# A minibinder interface on a GNAT acetyltransferase

The surface covered by the binder was formed by helices and loops of a GNAT superfamily N-acetyltransferase from *Nonomuraea dietziae*. It comprised an arginine-rich patch, a helical face mixing hydrophobic and acidic side chains, and a loop near the C-terminus of the sequence used, which may be one domain of the protein.

Target sequence: MHIQNLSARPDLLEPALRLGDIGSEFMQHDPVAILTRARRLAERWPEFFLVVLDGDVPVARAVSVPLAFPTPEREHLPDHGWDGAIIWAVEDALDGRAPTALSALDVQVAADRRGAGIAAVALNGLREQARASGLDRLVVPPPDGQDPPPHAVHGGVPLQAA

Starting binder sequence: MKIEVEDEVTLKDGTTFPAHATYELNDDGTVDALLIKFKDENGKEKRILFIKEPDGNYRYYMDEIDVDPADLLKKMLKELADQGKIKL

Predicted structure:
Amino acid sequence: MHIQNLSARPDLLEPALRLGDIGSEFMQHDPVAILTRARRLAERWPEFFLVVLDGDVPVARAVSVPLAFPTPEREHLPDHGWDGAIIWAVEDALDGRAPTALSALDVQVAADRRGAGIAAVALNGLREQARASGLDRLVVPPPDGQDPPPHAVHGGVPLQAA
Amino acid sequence: MKIEVEDEVTLKDGTTFPAHATYELNDDGTVDALLIKFKDENGKEKRILFIKEPDGNYRYYMDEIDVDPADLLKKMLKELADQGKIKL
Repeated sequence: MHIQNLSARPDLLEPALRLGDIGSEFMQHDPVAILTRARRLAERWPEFFLVVLDGDVPVARAVSVPLAFPTPEREHLPDHGWDGAIIWAVEDALDGRAPTALSALDVQVAADRRGAGIAAVALNGLREQARASGLDRLVVPPPDGQDPPPHAVHGGVPLQAA
Repeated sequence: MKIEVEDEVTLKDGTTFPAHATYELNDDGTVDALLIKFKDENGKEKRILFIKEPDGNYRYYMDEIDVDPADLLKKMLKELADQGKIKL
């Protein structure tokens, strides 16, 4: 088995998105929205979207984002899973803040290949990609953190009304 | 591509603060993300982050700020679109 990223192999995006479960909690996240966010992340940071291959066959994916952690204002990992880590990553990019960590968001293994240690291979691939990108650590926020920080407000803004 | 603009945030009560706005654009000239930062009356930095969702709507994440995020976003996007700097 070997590992590729979407910077080297952009053609692997769609096969990788078809692996495994759509999301961890269907009641709190729309499965289509989760997959579409993964496509958005692949566009922003293709080097941090990994695919584990057995020969030519995708067998796992690992999605991650680069962010600054820890910082004085970020002493703990975000409680909001994908949303929390994605917010920090996008904010850091817009601020021009250099990332120091890679946050894992999603690791999925093909259903017929589970229990063979492939998830550990994917996680080790993220550690190696973090090192190759000059990041100090790999962090794993809780997968089911859905609530925003208590002092923050969030929501959606429909643009189509114009 | 990023566009940085010095702008203003006006609260619901009419109070106005100078603000720094950073727009990140898609290849087609539409705004993919917008970060707004300003200092409130106490000198504390406040932020508002808009991230475009695949359905074309924006998700926002903001500190506790007395502003309508929909009105703010529409005003700021229209201003830059009128200047020809972005596409709606």

The 88-residue binder met this surface mainly through a five-stranded sheet, with a helix contributing at one side. Each mutant was made from, and compared with, the best design so far, termed the parent. All structures and outcomes described here were computed, and none was measured.

## The arginine-rich patch

The first mutant combined E53D and P54H, where strand 4 of the binder ran into a loop. Glu53 had formed a salt bridge with target Arg37, and Pro54 had rested on target Thr36. The modelled interface improved, and this mutant became the parent. His54 kept the Thr36 contact, while the shorter Asp53 only grazed target Arg40. These contacts did not explain the gain, and this mutant alone could not apportion it.

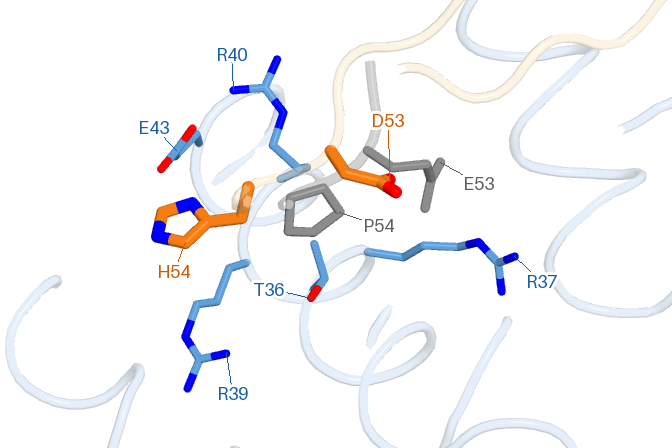
E53D and P54H beside target Thr36, Arg37 and Arg40, with old side chains in gray, new ones in orange and target residues in blue. Throughout, dashed lines are the polar contacts of just the one model drawn; the text counts only contacts that most of the models share.

D32Q and L34W were introduced together on strand 3. Asp32 had paired with target Arg40 and Arg44, whereas Leu34 had only brushed target Leu94. Predicted affinity was essentially unchanged, and the parent was kept. Gln32 made no salt bridges, and Trp34 gained no firmer hold on Leu94. Either the Asp32 pairs were dispensable here or the two mutations offset each other.

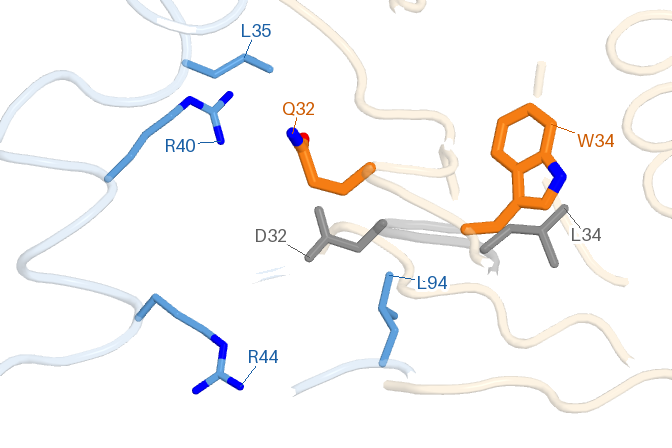
D32Q and L34W with target Arg40, Arg44 and Leu94.

## Strands 4 and 5

Three consecutive residues of strand 5 were changed by Y58I, R59F and Y60R. Tyr58 had made a backbone hydrogen bond with target Val157, and Arg59 had lain near the like-charged target Arg37. Tyr60 had covered the target loop from Val153 to Val157, bonding backbone to backbone with Gly155. The result was a large predicted loss. The binder shifted, and although Phe59 packed against Arg37, neither Ile58 nor Arg60 kept a stable contact. Disengagement from the loop was a plausible cause, though no single mutation could be blamed.

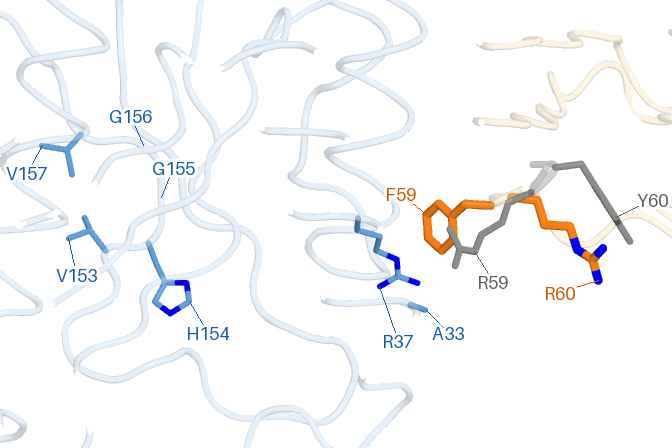
R59F and Y60R with target Arg37 and the loop from Val153 to Val157.

R47Y replaced a strand 4 arginine that had bridged to target Glu91 and Asp95. Predicted affinity fell sharply, and the mutant could not be placed reliably on the target. Tyrosine lacks the positive charge to complement these neighbouring carboxylates, which suggested that the salt bridges helped to anchor the sheet.

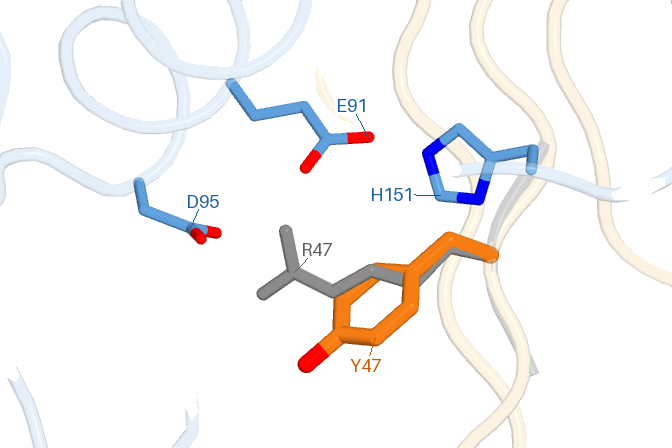
R47Y, overlaid on the parent's pose, with target Glu91 and Asp95.

The next mutant carried R59Y, M62I and E64S. Arg59 had been close to target Arg37, Met62 had held target Val153 through packing and a backbone hydrogen bond, and Glu64, in the following loop, had skimmed target Ala152 and Val153. This combination ranked lower. Tyr59 lay against Arg37 and Ser64 hydrogen-bonded to target His151, but Ile62 retained only the backbone bond, and binder Arg47 lost its pairing with Asp95. The new contacts apparently did not compensate for those given up.

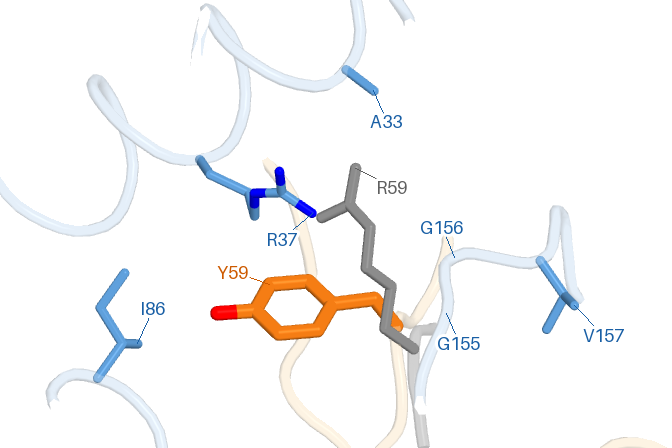
R59Y with target Ala33, Arg37 and Gly155 to Val157.

R59V, again at the arginine near target Arg37, was paired with L73M in the binder's helix, where leucine had packed on target Val157. The modelled interface deteriorated. Val59 contacted Arg37 and Met73 met target Leu159 instead of Val157, while the bridge from Arg47 to Asp95 again disappeared. Removing the apparent charge repulsion had brought no net benefit, although L73M may have contributed to the loss.

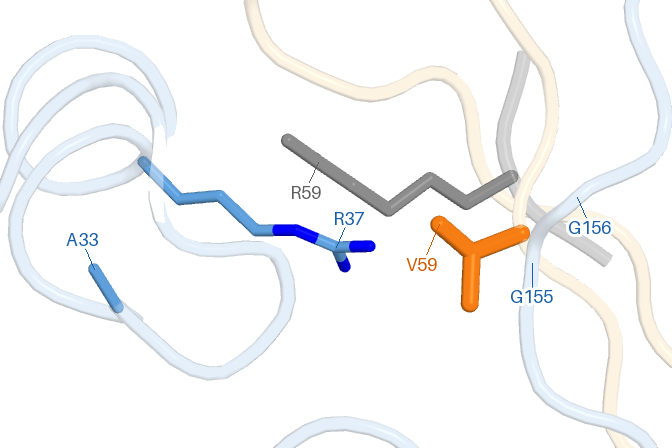
R59V with target Ala33, Arg37, Gly155 and Gly156.

L49E and Y61F altered residues on adjacent strands. Leu49 had packed against target Ile87 and Glu91, and Tyr61 against target Ile87, His151 and His154. Predicted affinity decreased steeply, and no dependable binding arrangement emerged. A carboxylate placed between a hydrophobic residue and another acid was the likelier culprit, but loss of the tyrosine hydroxyl was not tested separately. The first mutant therefore remained the parent.

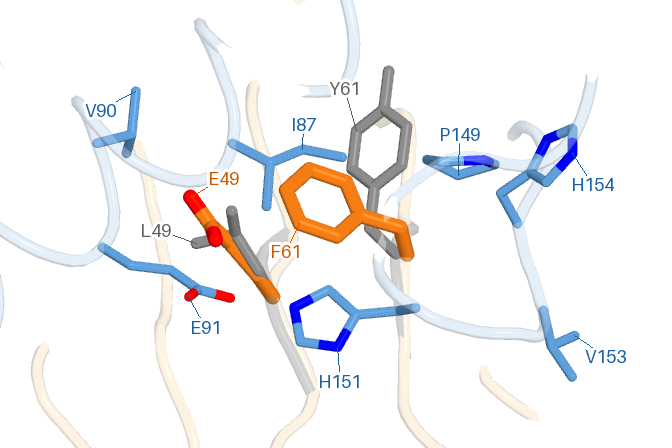
L49E and Y61F, overlaid on the parent's pose, with target Ile87, Glu91, His151 and His154.

## The central sheet and the helix

L34M changed only the strand 3 leucine at the fringe of target Leu94. The mutant ranked higher and was adopted as the parent. Met34 touched Leu94 just as lightly, and binder Glu24 ceased to pack on that residue, so the contacts offered no explanation. The flexible methionine may have fitted better within the binder itself.

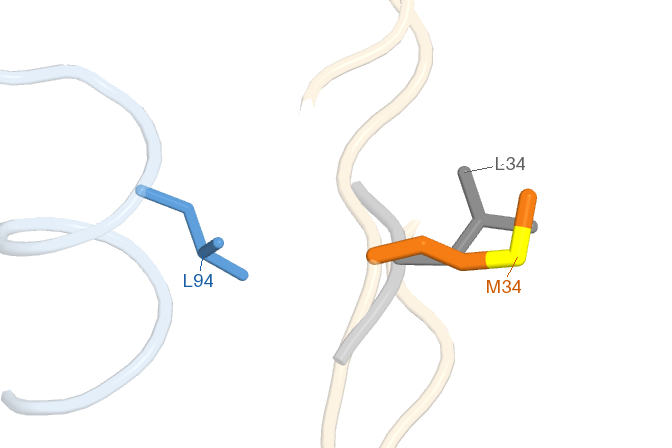
L34M with target Leu94.

R59Q, made alone, put a neutral polar side chain in place of the arginine near target Arg37. A large predicted loss followed. Gln59 made only glancing contact with Arg37 and with target Ala152 to His154, and binder His54 no longer packed on target Ala33. This isolated Arg59 as valuable despite its like-charged neighbour. Its long side chain may have helped to seat the binder, though the contacts left the reason unclear.

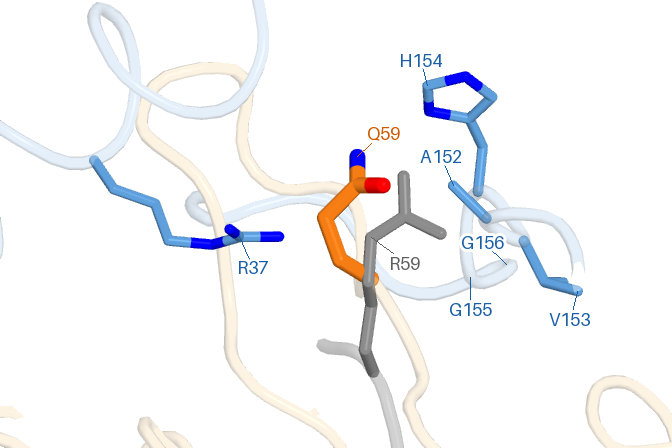
R59Q with target Arg37 and Ala152 to Gly156.

The same R59Q mutation was then combined with Y58F. Besides the proximity of Arg59 to target Arg37, the parent had Tyr58 packed on target Leu159 and backbone-bonded to target Val157. This mutant also ranked far lower. Phe58 preserved both interactions, whereas Gln59 merely brushed target Gly155 and Gly156. Since R59Q alone had given a large loss, there was no need to invoke the missing hydroxyl.

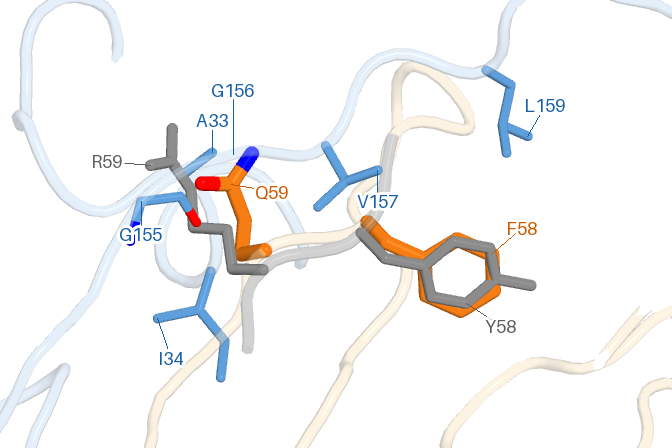
Y58F and R59Q with target Gly155, Gly156, Val157 and Leu159.

A70S added a hydroxyl to a residue of the binder's helix that had packed on target Val157. Predicted affinity fell markedly. Ser70 was left in marginal contact with target Leu159. Binder Leu73 also lost Val157, Tyr60 lost its backbone bond to Gly155, and Arg47 its bridge to Asp95. A polar group was probably ill suited to this hydrophobic junction, with effects that spread across the interface.

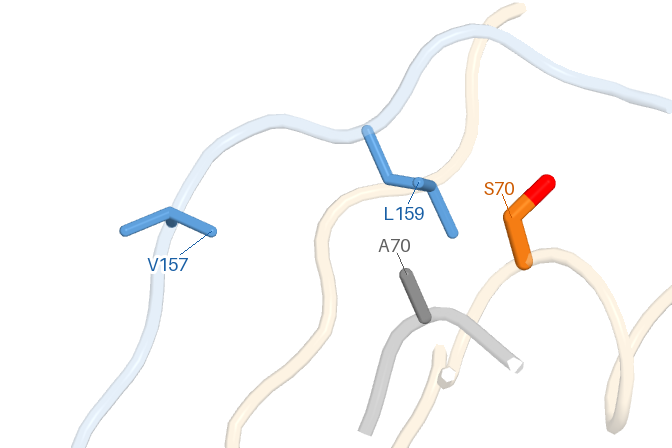
A70S with target Val157 and Leu159.

D53E restored the original residue at the end of strand 4, where Asp53 had, in this parent, formed a salt bridge with target Arg37. Predicted affinity decreased. Glu53 made the same bridge, so charge pairing did not account for the difference. The shorter acid was evidently preferred, suggesting that E53D had contributed to the first mutant's gain.

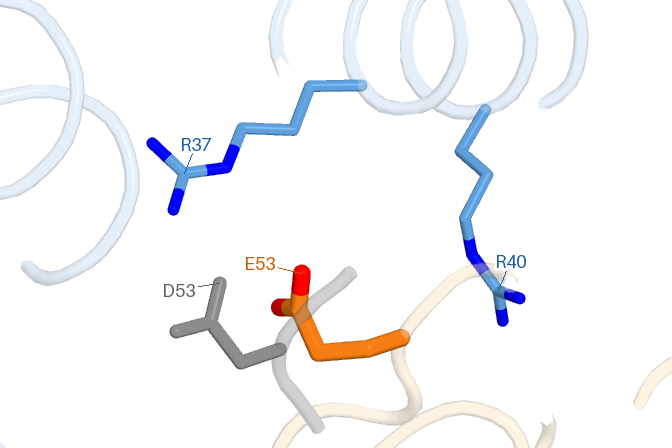
D53E with target Arg37 and Arg40.

## The flanks of the interface

K2W and T22V lay on strands 1 and 2. Lys2 had hydrogen-bonded to the backbone of target Ala93, and Thr22 had rested on target Leu94. The mutant ranked level with the parent and was not carried forward. Trp2 packed on both Ala93 and Leu94, while Val22 had little contact with Leu94. Packing gained at one position may have balanced the interactions surrendered.

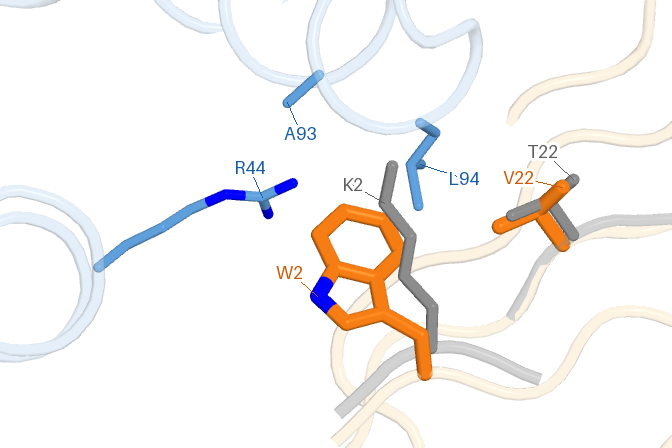
K2W and T22V with target Arg44, Ala93 and Leu94.

F50Y added a hydroxyl to a strand 4 ring that had packed on target Val157. There was no appreciable predicted change, and Phe50 was retained. Tyr50 touched Val157 only lightly, suggesting that close packing from this position was not critical.

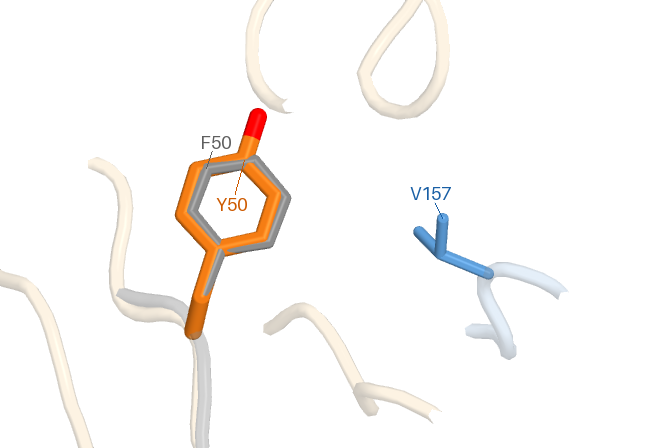
F50Y with target Val157.

K2W was next combined with N26L and Y60W. Lys2 had bonded to the backbone of target Ala93, Asn26 had occupied a loop without lasting target contact, and Tyr60 had spanned target Val153 to Val157. Predicted affinity rose, making this the new parent. Trp2 covered Ala93 and Leu94, Leu26 packed on target Arg40, and Trp60 settled on Gly155 and Val157, although the backbone bonds from binder positions 58 and 60 were lost. Binder Glu24 gained a salt bridge to Arg40, and Asp32 one to Arg37. Closer engagement of the arginine patch may have driven the gain, but none of the mutations was isolated.

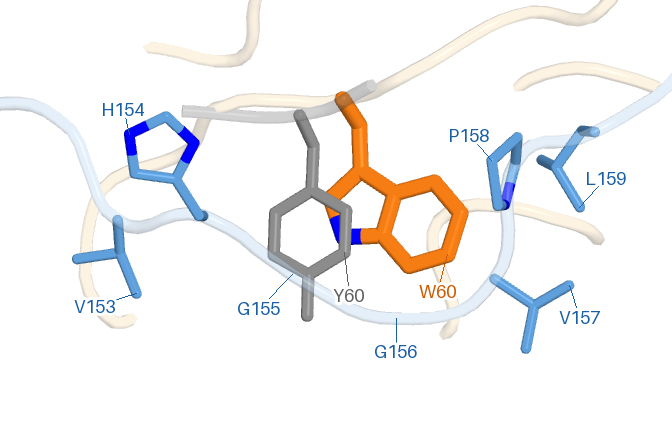
Y60W with the target loop from Val153 to Leu159.

L25F and L26H changed adjoining residues at the end of strand 2. Leu25 had made no persistent target contact, whereas Leu26 had lain against target Arg40. The modelled interface deteriorated substantially. Phe25 remained out of contact, and His26 hydrogen-bonded to target Glu43, but the newly gained bridges of Glu24 and Asp32 vanished. Leucine packing along the arginine side chain may have supported that network, although Phe25 could also have disturbed the binder's fold.

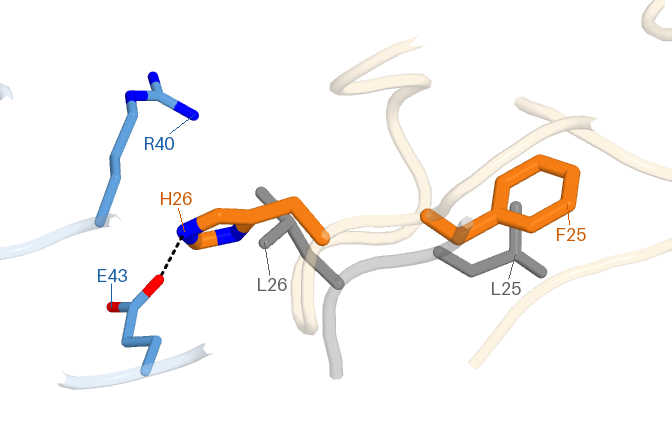
L25F and L26H with target Arg40 and Glu43.

## Requirements of the target surface

The best design overall was the mutant that added K2W, N26L and Y60W to the inherited L34M, E53D and P54H. It ranked far higher than the starting binder, and its interface was predicted with confidence.

Final binder sequence: MWIEVEDEVTLKDGTTFPAHATYELLDDGTVDAMLIKFKDENGKEKRILFIKDHDGNYRWYMDEIDVDPADLLKKMLKELADQGKIKL

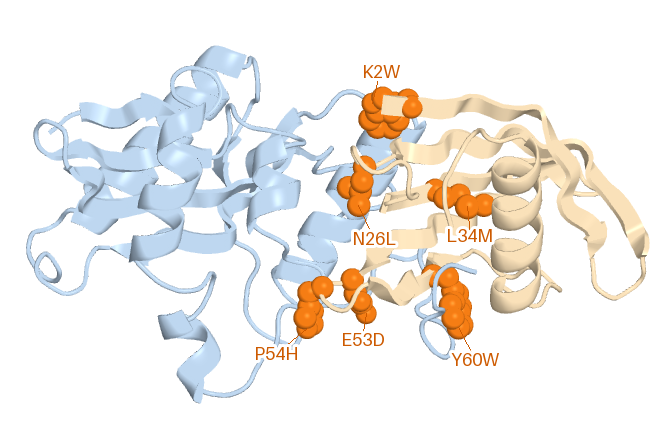
The whole final complex, with the target in pale blue, the binder in pale orange and side chains that differ from the start as orange spheres.

On the target's helical face, the predictions favored a positive charge at binder position 47, opposite Glu91 and Asp95, with hydrophobic or aromatic neighbours such as Leu49, Ile51 and Tyr61. At the arginine patch they favored acids supported by nonpolar packing, as supplied by binder Glu24, Asp32 and Leu26, though Asp32 had appeared replaceable in an earlier parent. Aspartate was preferred to glutamate at position 53, and methionine to leucine at 34. Binder Arg59, which in the best design packed on target Ile34 and Leu35, was worth keeping, since every mutant that replaced it ranked lower.

Along the target loop from Val153 to Leu159, the predictions favored aromatic residues at binder positions 58 and 60 and a small nonpolar residue at 70. The clearest changes to avoid were tyrosine at 47, glutamine at 59 and serine at 70. An acid at 49, arginine at 60 and histidine at 26 were also suspect, although each was tested only alongside other mutations.